Designing a nanobody against a VapC9 PIN-like protein

The target is a VapC9 PIN-like domain-containing protein from unclassified Candidatus Micrarchaeota, possibly one domain of it: MGNRKDMRKVILDTNFLLIPFKFKIDVFGEIERLVEEPHEILVPSGVIGELLHLQRNRGELGRSANFAFVLLEKMRTEGKVKEIESRGDVDGWIGKFASENEGVIVCTNDIYLKKTLQKMKLKTIVLRERGYLALV

The starting nanobody, numbered sequentially along its chain, is: EVQLQESGGGLVQAGGSLRLSCAASGSLFNVFFMGWYRQAPGKQREVVAVIFSNDSTAYVDSVKGRFTISRDNAKNTVYLQMNSLKPEDTAVYYCNVEGKGIDGPSEWGKGTLVTVSS

Predicted structure:
């Protein structure tokens, strides 16, 4: 059993959680494949709030958010995802958290957040154009 | 090409049970999940229950402990056992299959009406 300081922190953003319905990818299975080190998967409370807001949209976006919410609750019940408290703008909070903590990997489908994190030399899991997830 | 046909809907009193069936015709390849959605009057279609290719399941909170999704691969059929029905469960229930990946097929049934009277 490893030391908690050695455990990677995998942070999920809102747009990443829309991938399973929209692109039909098992994102949690892909995280397990891509992150070989011991890790925990964390969802900021602000991301949950954004999903609740997105559910009110009509069409595919609303359905994607509704599915994301159901999938996330399953993963929390199974002990595979933990909620952590966040404040303010979600993207800003994620950037700050990643800069203040070692071993953070951010799962995002937001091009601006991705570019910001990569300039900070932080690892990300992103969706590639061919419909697969990659650690970069 | 896959076609989905739901059956088993109807009128039932609160506290009662129904079993919905969804028969898939045609070839099922690389299934990501199959599931049940519902749409109540004036509301958006919402997920009720899904069963993934590895047989794991997920449910919306309002039906946990009351509804069970299952499948019979030999019959290409997915079931939704609905117990302890409430008037709030009144909706058109749709079967759905989603194939893996961006090119995976997305198919929906025509729906079956469930009416739960108080």
């Amino acid at each position: 059993m490893g030391n908690r300081k050695d455990m990677r922190k995998v942070i999920l953003d809102t747009n990443f959680l829309l991938i399973p319905f929209k692109f039909k990818i098992d994102v949690f299975g892909e995280i397990e494949r891509l992150v070989e080190e011991p890790h925990e998967i964390l969802v900021p409370s602000g991301v949950i709030g954004e999903l609740l807001h997105l559910q009110r949209n009509r069409g595919e976006l609303g359905r994607s958010a509704n599915f994301a919410f159901v999938l996330l609750e399953k993963m929390r019940t199974e002990g595979k995802v933990k909620e952590i408290e966040s404040r303010g703008d979600v993207d800003g909070w994620i950037g700050k958290f990643a800069s203040e903590n070692e071993g953070v990997i951010v799962c995002t489908n937001d091009i601006y957040l991705k570019k910001t994190l990569q300039k900070m030399k932080l690892k990300t899991i992103v969706l590639r154009e061919r419909g697969y997830l990659a650690l970069v | 090409e896959v076609q989905l046909q739901e059956s088993g809907g109807g009128l039932v009193q609160a506290g009662g049970s129904l079993r919905l069936s969804c028969a898939a015709s045609g070839s099922l390849f690389n299934v990501f999940f199959m599931g049940w959605y519902r749409q109540a009057p004036g509301k958006q279609r919402e997920v009720v229950a899904v069963i993934f290719s590895n047989d794991s399941t997920a449910y919306v909170d309002s039906v946990k402990g009351r509804f069970t999704i299952s499948r019979d691969n030999a019959k290409n059929t997915v079931y939704l056992q609905m117990n302890s029905l409430k008037p709030e469960d009144t909706a058109v229930y749709y079967c759905n299959v989603e194939g893996k990946g961006i090119d995976g097929p997305s198919e929906w049934g025509k729906g079956t009406l469930v009416t739960v009277s108080s």

All structures and changes in binding described here are predictions, not measurements.

1. The first trial is F32I+F33L+S106Y. In the binder's CDR1, Phe32 rests on the target's Pro20, Lys24, Ile25 and Asp26, and Phe33 on its Phe21 and Phe67. Ser106 in CDR3 grazes target Lys24. Predicted binding is sharply reduced, and no reliable pose emerges. Losing the aromatic rings may be responsible, but the swaps cannot be judged separately.

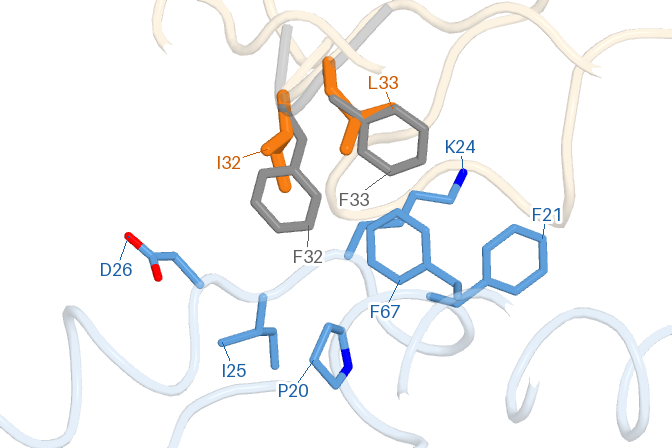
F32I and F33L, overlaid on the earlier pose near Pro20, Phe21, Lys24 and Phe67, with old side chains gray, new ones orange and target residues blue. Each close-up shows one of several predicted models, with close polar atoms joined by dashes; the discussion ignores those that don't recur across predictions.

2. E98R reverses the charge of a CDR3 glutamate that lies against target Lys24 and forms a salt bridge with it. The swap is predicted to make the binder far less potent than the running best, still the starting design. The complex has no convincing arrangement, probably because the bulky, positive arginine repels the lysine.

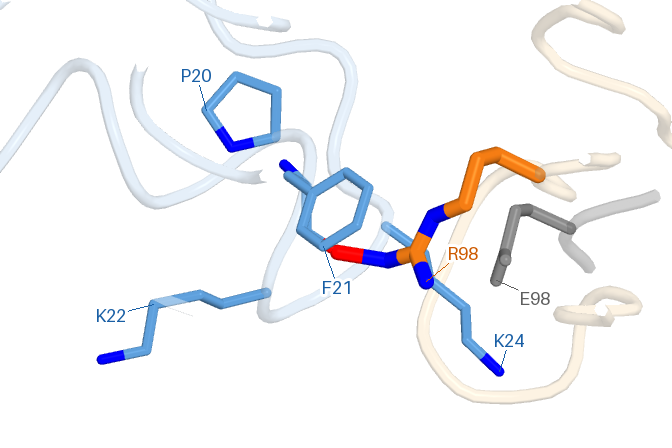
E98R with target Pro20, Phe21, Lys22 and Lys24.

3. G99Y puts a ring on a CDR3 glycine that only brushes target Lys24. Engagement with the target is expected to be roughly preserved. Tyr99 stays just as peripheral, although binder Ile102 picks up target Gly131. The ring seems to find nothing to hold, and the swap is not kept.

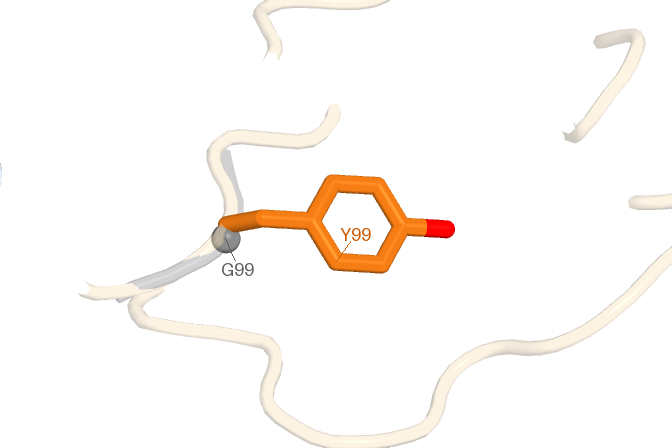
G99Y, with no target residue near enough to draw.

4. F32Y adds a hydroxyl to the ring lying on target Pro20, Lys24, Ile25 and Asp26. Per the model, binding moves upward. Tyr32 keeps that packing and adds a hydrogen bond to the backbone of Ile25, so it probably gains a polar anchor without giving up the ring's fit. This becomes the running best.

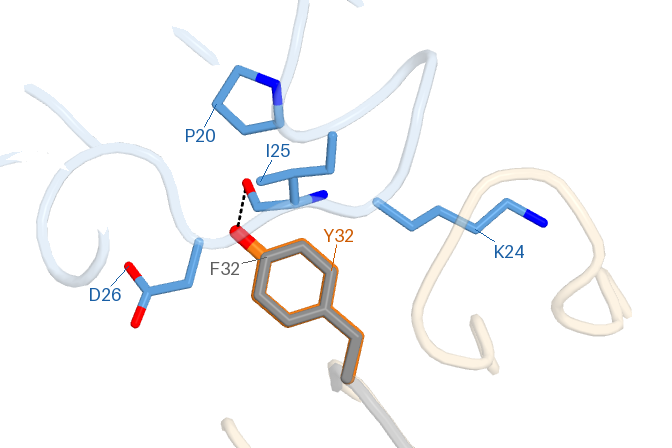
F32Y against target Pro20, Lys24, Ile25 and Asp26.

5. Y32Q+F33V+A58G removes the CDR1 rings from the target's Pro20 to Asp26 stretch and its Phe21 and Phe67, and strips the CDR2 methyl that touches target Lys74. The combination makes predicted binding much weaker, with no trustworthy pose. Lost hydrophobic surface is a plausible cause, though no single swap can be blamed.

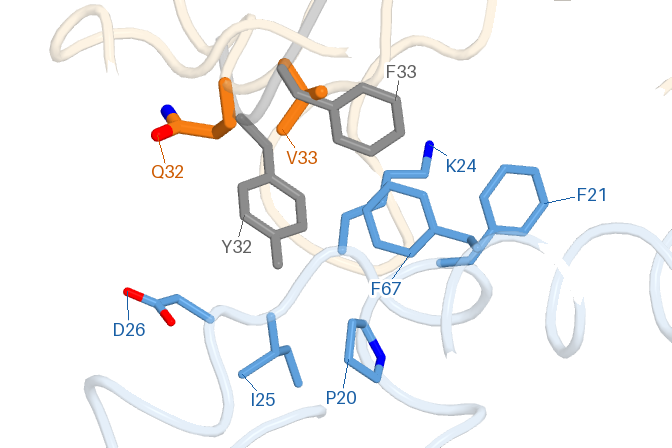
Y32Q and F33V, overlaid on the earlier pose near target Pro20, Phe21, Lys24 and Phe67.

6. G99Y returns, now alongside Tyr32, replacing the glycine at the fringe of target Lys24. Computed binding is reduced. Tyr99 again makes little contact, while binder Phe33 loses target Phe21 and binder Trp108 loses target Arg63. The effect appears indirect and dependent on the surrounding sequence, since the same swap was neutral before.

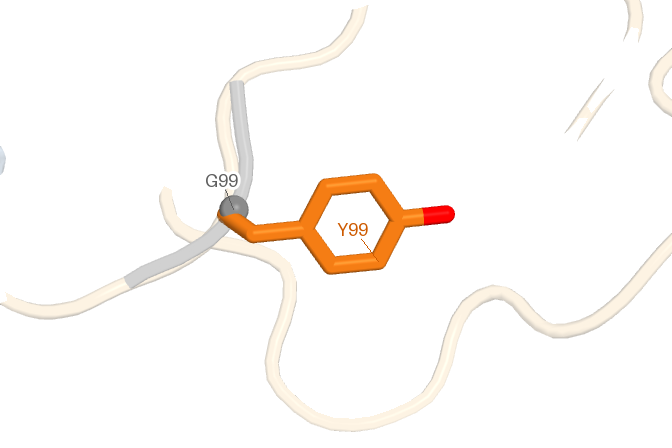
G99Y, with no target residue within drawing range.

7. F33M exchanges the ring that contacts target Phe21 and Phe67 for a flexible hydrophobic chain. The model suggests a far less potent binder and cannot place it with confidence. This swap isolates position 33, and implies that hydrophobicity alone is not enough: the target's phenylalanines seem to need a flat, rigid partner.

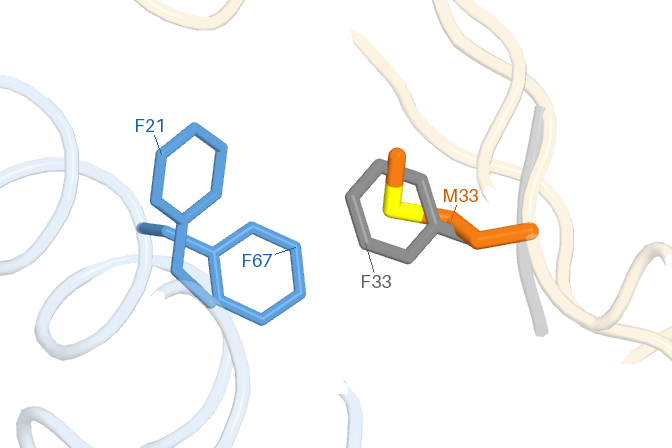
F33M, overlaid on the earlier pose beside target Phe21 and Phe67.

8. K100I replaces a CDR3 lysine that hardly meets target Lys24. Engagement is predicted to be impaired. Ile100 is no closer, and binder Ile102 and Gly104 lose their backbone hydrogen bonds to target Phe23 and Lys24, respectively. A β-branched residue here may bend the loop out of register.

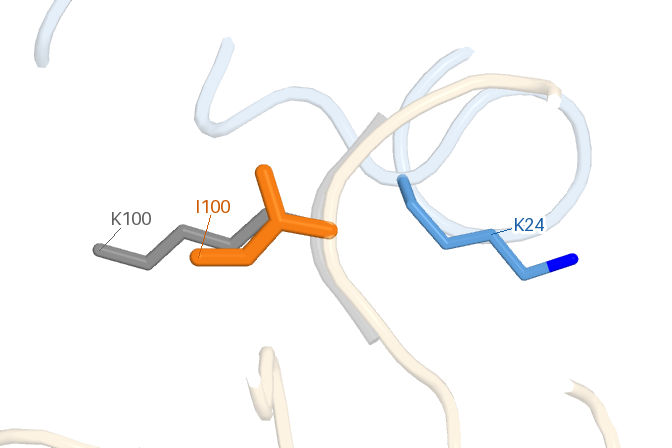
K100I near target Lys24.

9. P105I replaces a CDR3 proline in glancing contact with target Lys24. Modelled binding moves up relative to the running best. Ile105 hydrogen-bonds to Lys24 through its backbone, so the benefit may come from releasing the proline's constraint on the loop more than from the new side chain. The swap joins Tyr32 in the running best.

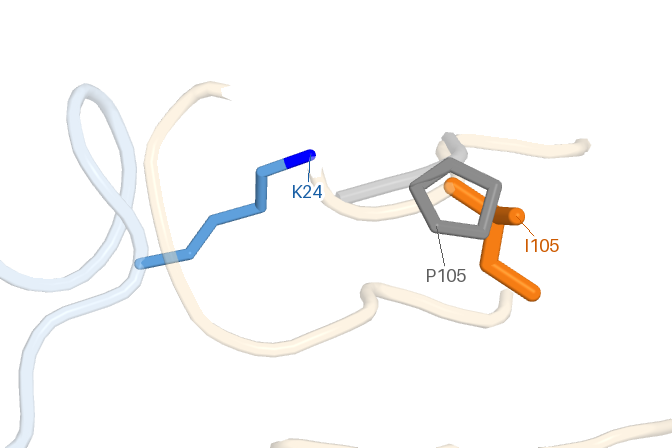
P105I beside target Lys24.

10. S106D puts a negative charge on the CDR3 serine that skims target Lys24. It makes binding much weaker in the prediction. Asp106 barely reaches the lysine, the binder shifts on the target, and binder Glu98 no longer lies against Lys24. Repulsion between the new acid and Glu98 could be unsettling the loop.

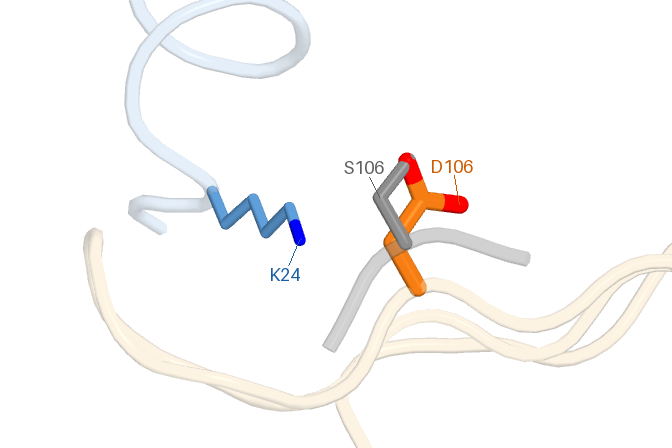
S106D near target Lys24.

11. V50F enlarges a CDR2 valine that sits on target Phe67. Predicted binding is reduced. Phe50 reaches both Phe67 and Val70, and binder Phe52 gains target Leu71, while binder Gln44 trades its packing on target Arg58 for a hydrogen bond to the backbone of target Gln55. The larger ring may push the binder into a poorer seat despite the added contacts.

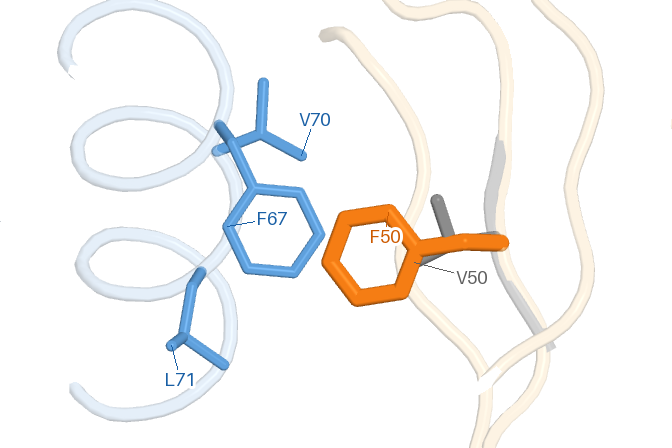
V50F against target Phe67, Val70 and Leu71.

12. E98A+I105L+S106D changes the CDR3 residues around target Lys24, where Glu98 makes the salt bridge, Ile105 makes a backbone hydrogen bond and Ser106 is marginal. The binder is predicted to be more potent than the running best. Ala98 still leans on Lys24, Leu105 and Asp106 scarcely touch it, and the salt bridge and the backbone bonds from binder positions 104 and 105 are gone. Elsewhere, binder Phe52 gains target Leu71 and binder Trp108 gains target Phe21. Removing Glu98 may make room for the charge of Asp106, and better hydrophobic packing may outweigh the lost polar contacts. No swap earns individual credit, and all three are carried forward.

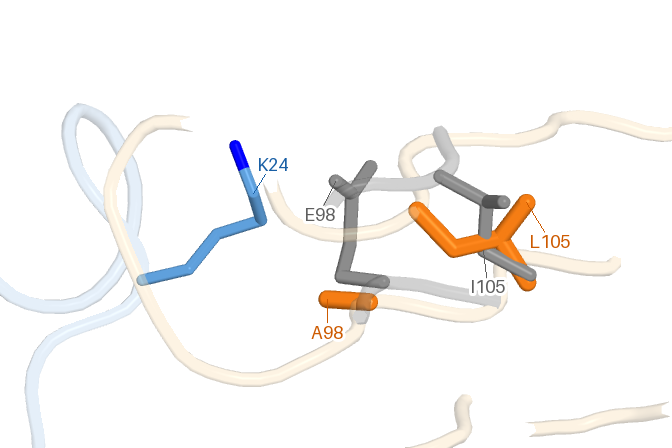
E98A and I105L beside target Lys24.

13. Y32R replaces the tyrosine that covers target Pro20, Lys24, Ile25 and Asp26 and bonds to the Ile25 backbone. Engagement will likely be severely impaired, according to the model, which finds no dependable pose. Arginine could in principle pair with Asp26, but losing the ring and bringing positive charge near Lys24 probably cost more.

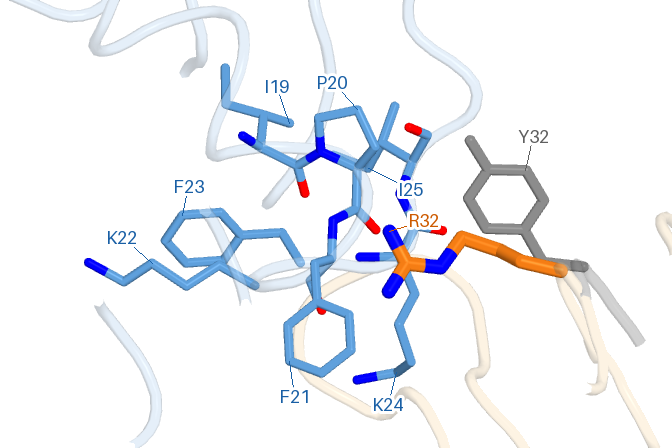
Y32R, overlaid on the earlier pose along target Ile19 to Ile25.

14. G104D adds an acid at a CDR3 glycine that now only grazes target Lys24. Computed binding moves steeply downward. Asp104 finds no lasting partner, and although binder Asp106 forms a salt bridge with Lys24, binder Trp108 leaves target Phe21. Binder Gln44 also switches its hydrogen bond from the backbone of target Arg56 to that of Gln55. The loop may need glycine's freedom here, or may not tolerate another acid.

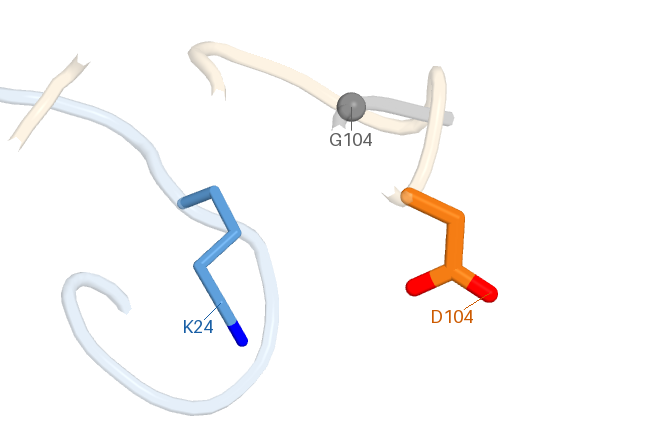
G104D near target Lys24.

15. Y32W substitutes a larger ring for the tyrosine on target Pro20, Lys24, Ile25 and Asp26. It makes predicted binding weaker. Trp32 covers the same residues but loses the bond to the Ile25 backbone, and binder Phe33 slides from target Phe21 to Lys24. New bonds from binder Asp106 to Lys24 and from binder Gln44 to the target Gln55 backbone apparently do not compensate. The site seems to suit tyrosine's size and hydroxyl.

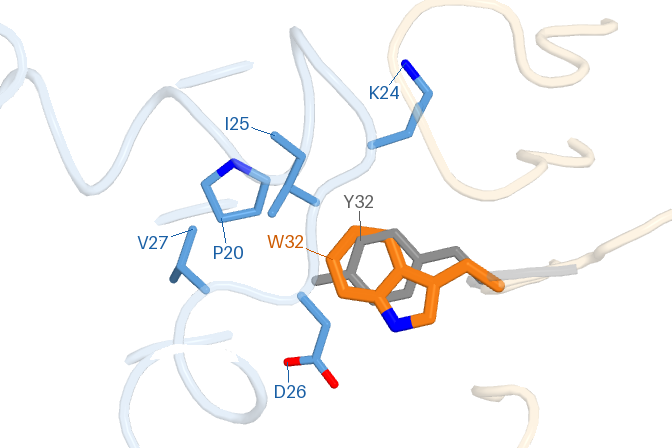
Y32W against target Pro20 and Lys24 to Val27.

16. G101N adds a side chain to the CDR3 glycine whose backbone hydrogen-bonds to that of target Lys24. Predicted binding is greatly reduced. Asn101 keeps the bond, but binder Trp108 loses target Phe21. The contacts do not fully explain so large a drop, though strain in the loop is possible.

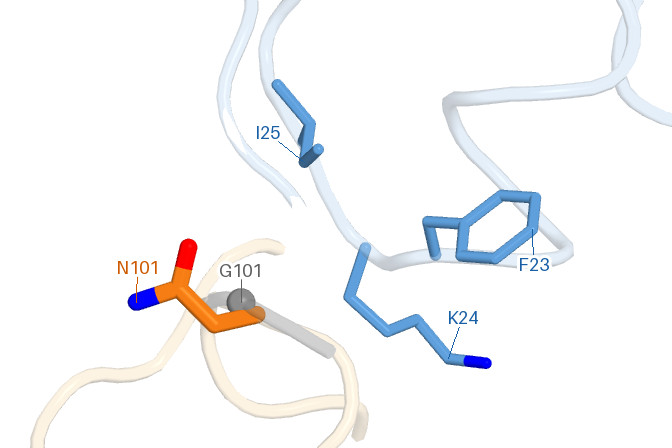
G101N beside target Phe23, Lys24 and Ile25.

The best design overall comes from trial 12. It carries F32Y+E98A+I105L+S106D and is predicted to bind far better than the starting nanobody, with a confidently modelled interface.

Its sequence is: EVQLQESGGGLVQAGGSLRLSCAASGSLFNVYFMGWYRQAPGKQREVVAVIFSNDSTAYVDSVKGRFTISRDNAKNTVYLQMNSLKPEDTAVYYCNVAGKGIDGLDEWGKGTLVTVSS

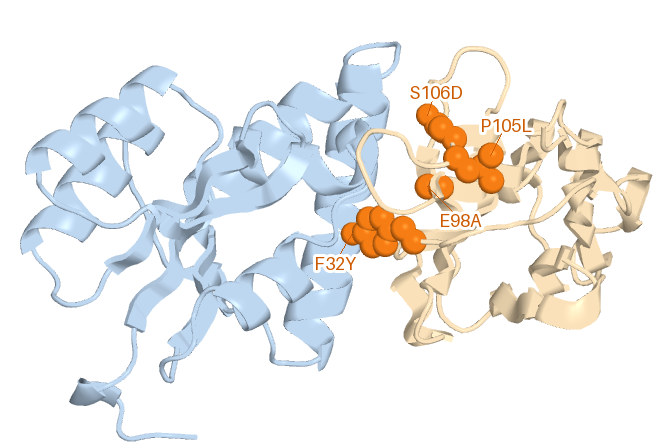
The final complex, with the target pale blue, the binder pale orange and side chains that differ from the start as orange spheres.

For this target, the predictions favor a pair of aromatic rings in CDR1: tyrosine at 32, to cover target Pro20 and Lys24 to Asp26 and bond to the Ile25 backbone, and phenylalanine at 33, against target Phe21 and Phe67. Binder Tyr37 and Trp108 also pack on Phe21. The target's helical face at Phe67, Val70, Leu71 and Lys74 is met by the binder's hydrophobic Val47, Val50, Phe52 and Ala58, with valine preferred to phenylalanine at 50. Binder Gln44, Val47 and Ser56 add hydrogen bonds to target Arg56, Asn66 and Lys74, respectively.

CDR3 holds target Phe23 and Lys24 largely through the backbone of Gly101 and Ile102. The predictions favor keeping glycine at 99, 101 and 104 and lysine at 100, and replacing the proline at 105 with an aliphatic residue. The salt bridge from position 98 is dispensable, at least when Ala98 comes with Leu105 and Asp106. They disfavor arginine near Lys24, nonaromatic residues at 32 or 33, tryptophan at 32, and extra acids in CDR3 while one is already present at 98 or 106.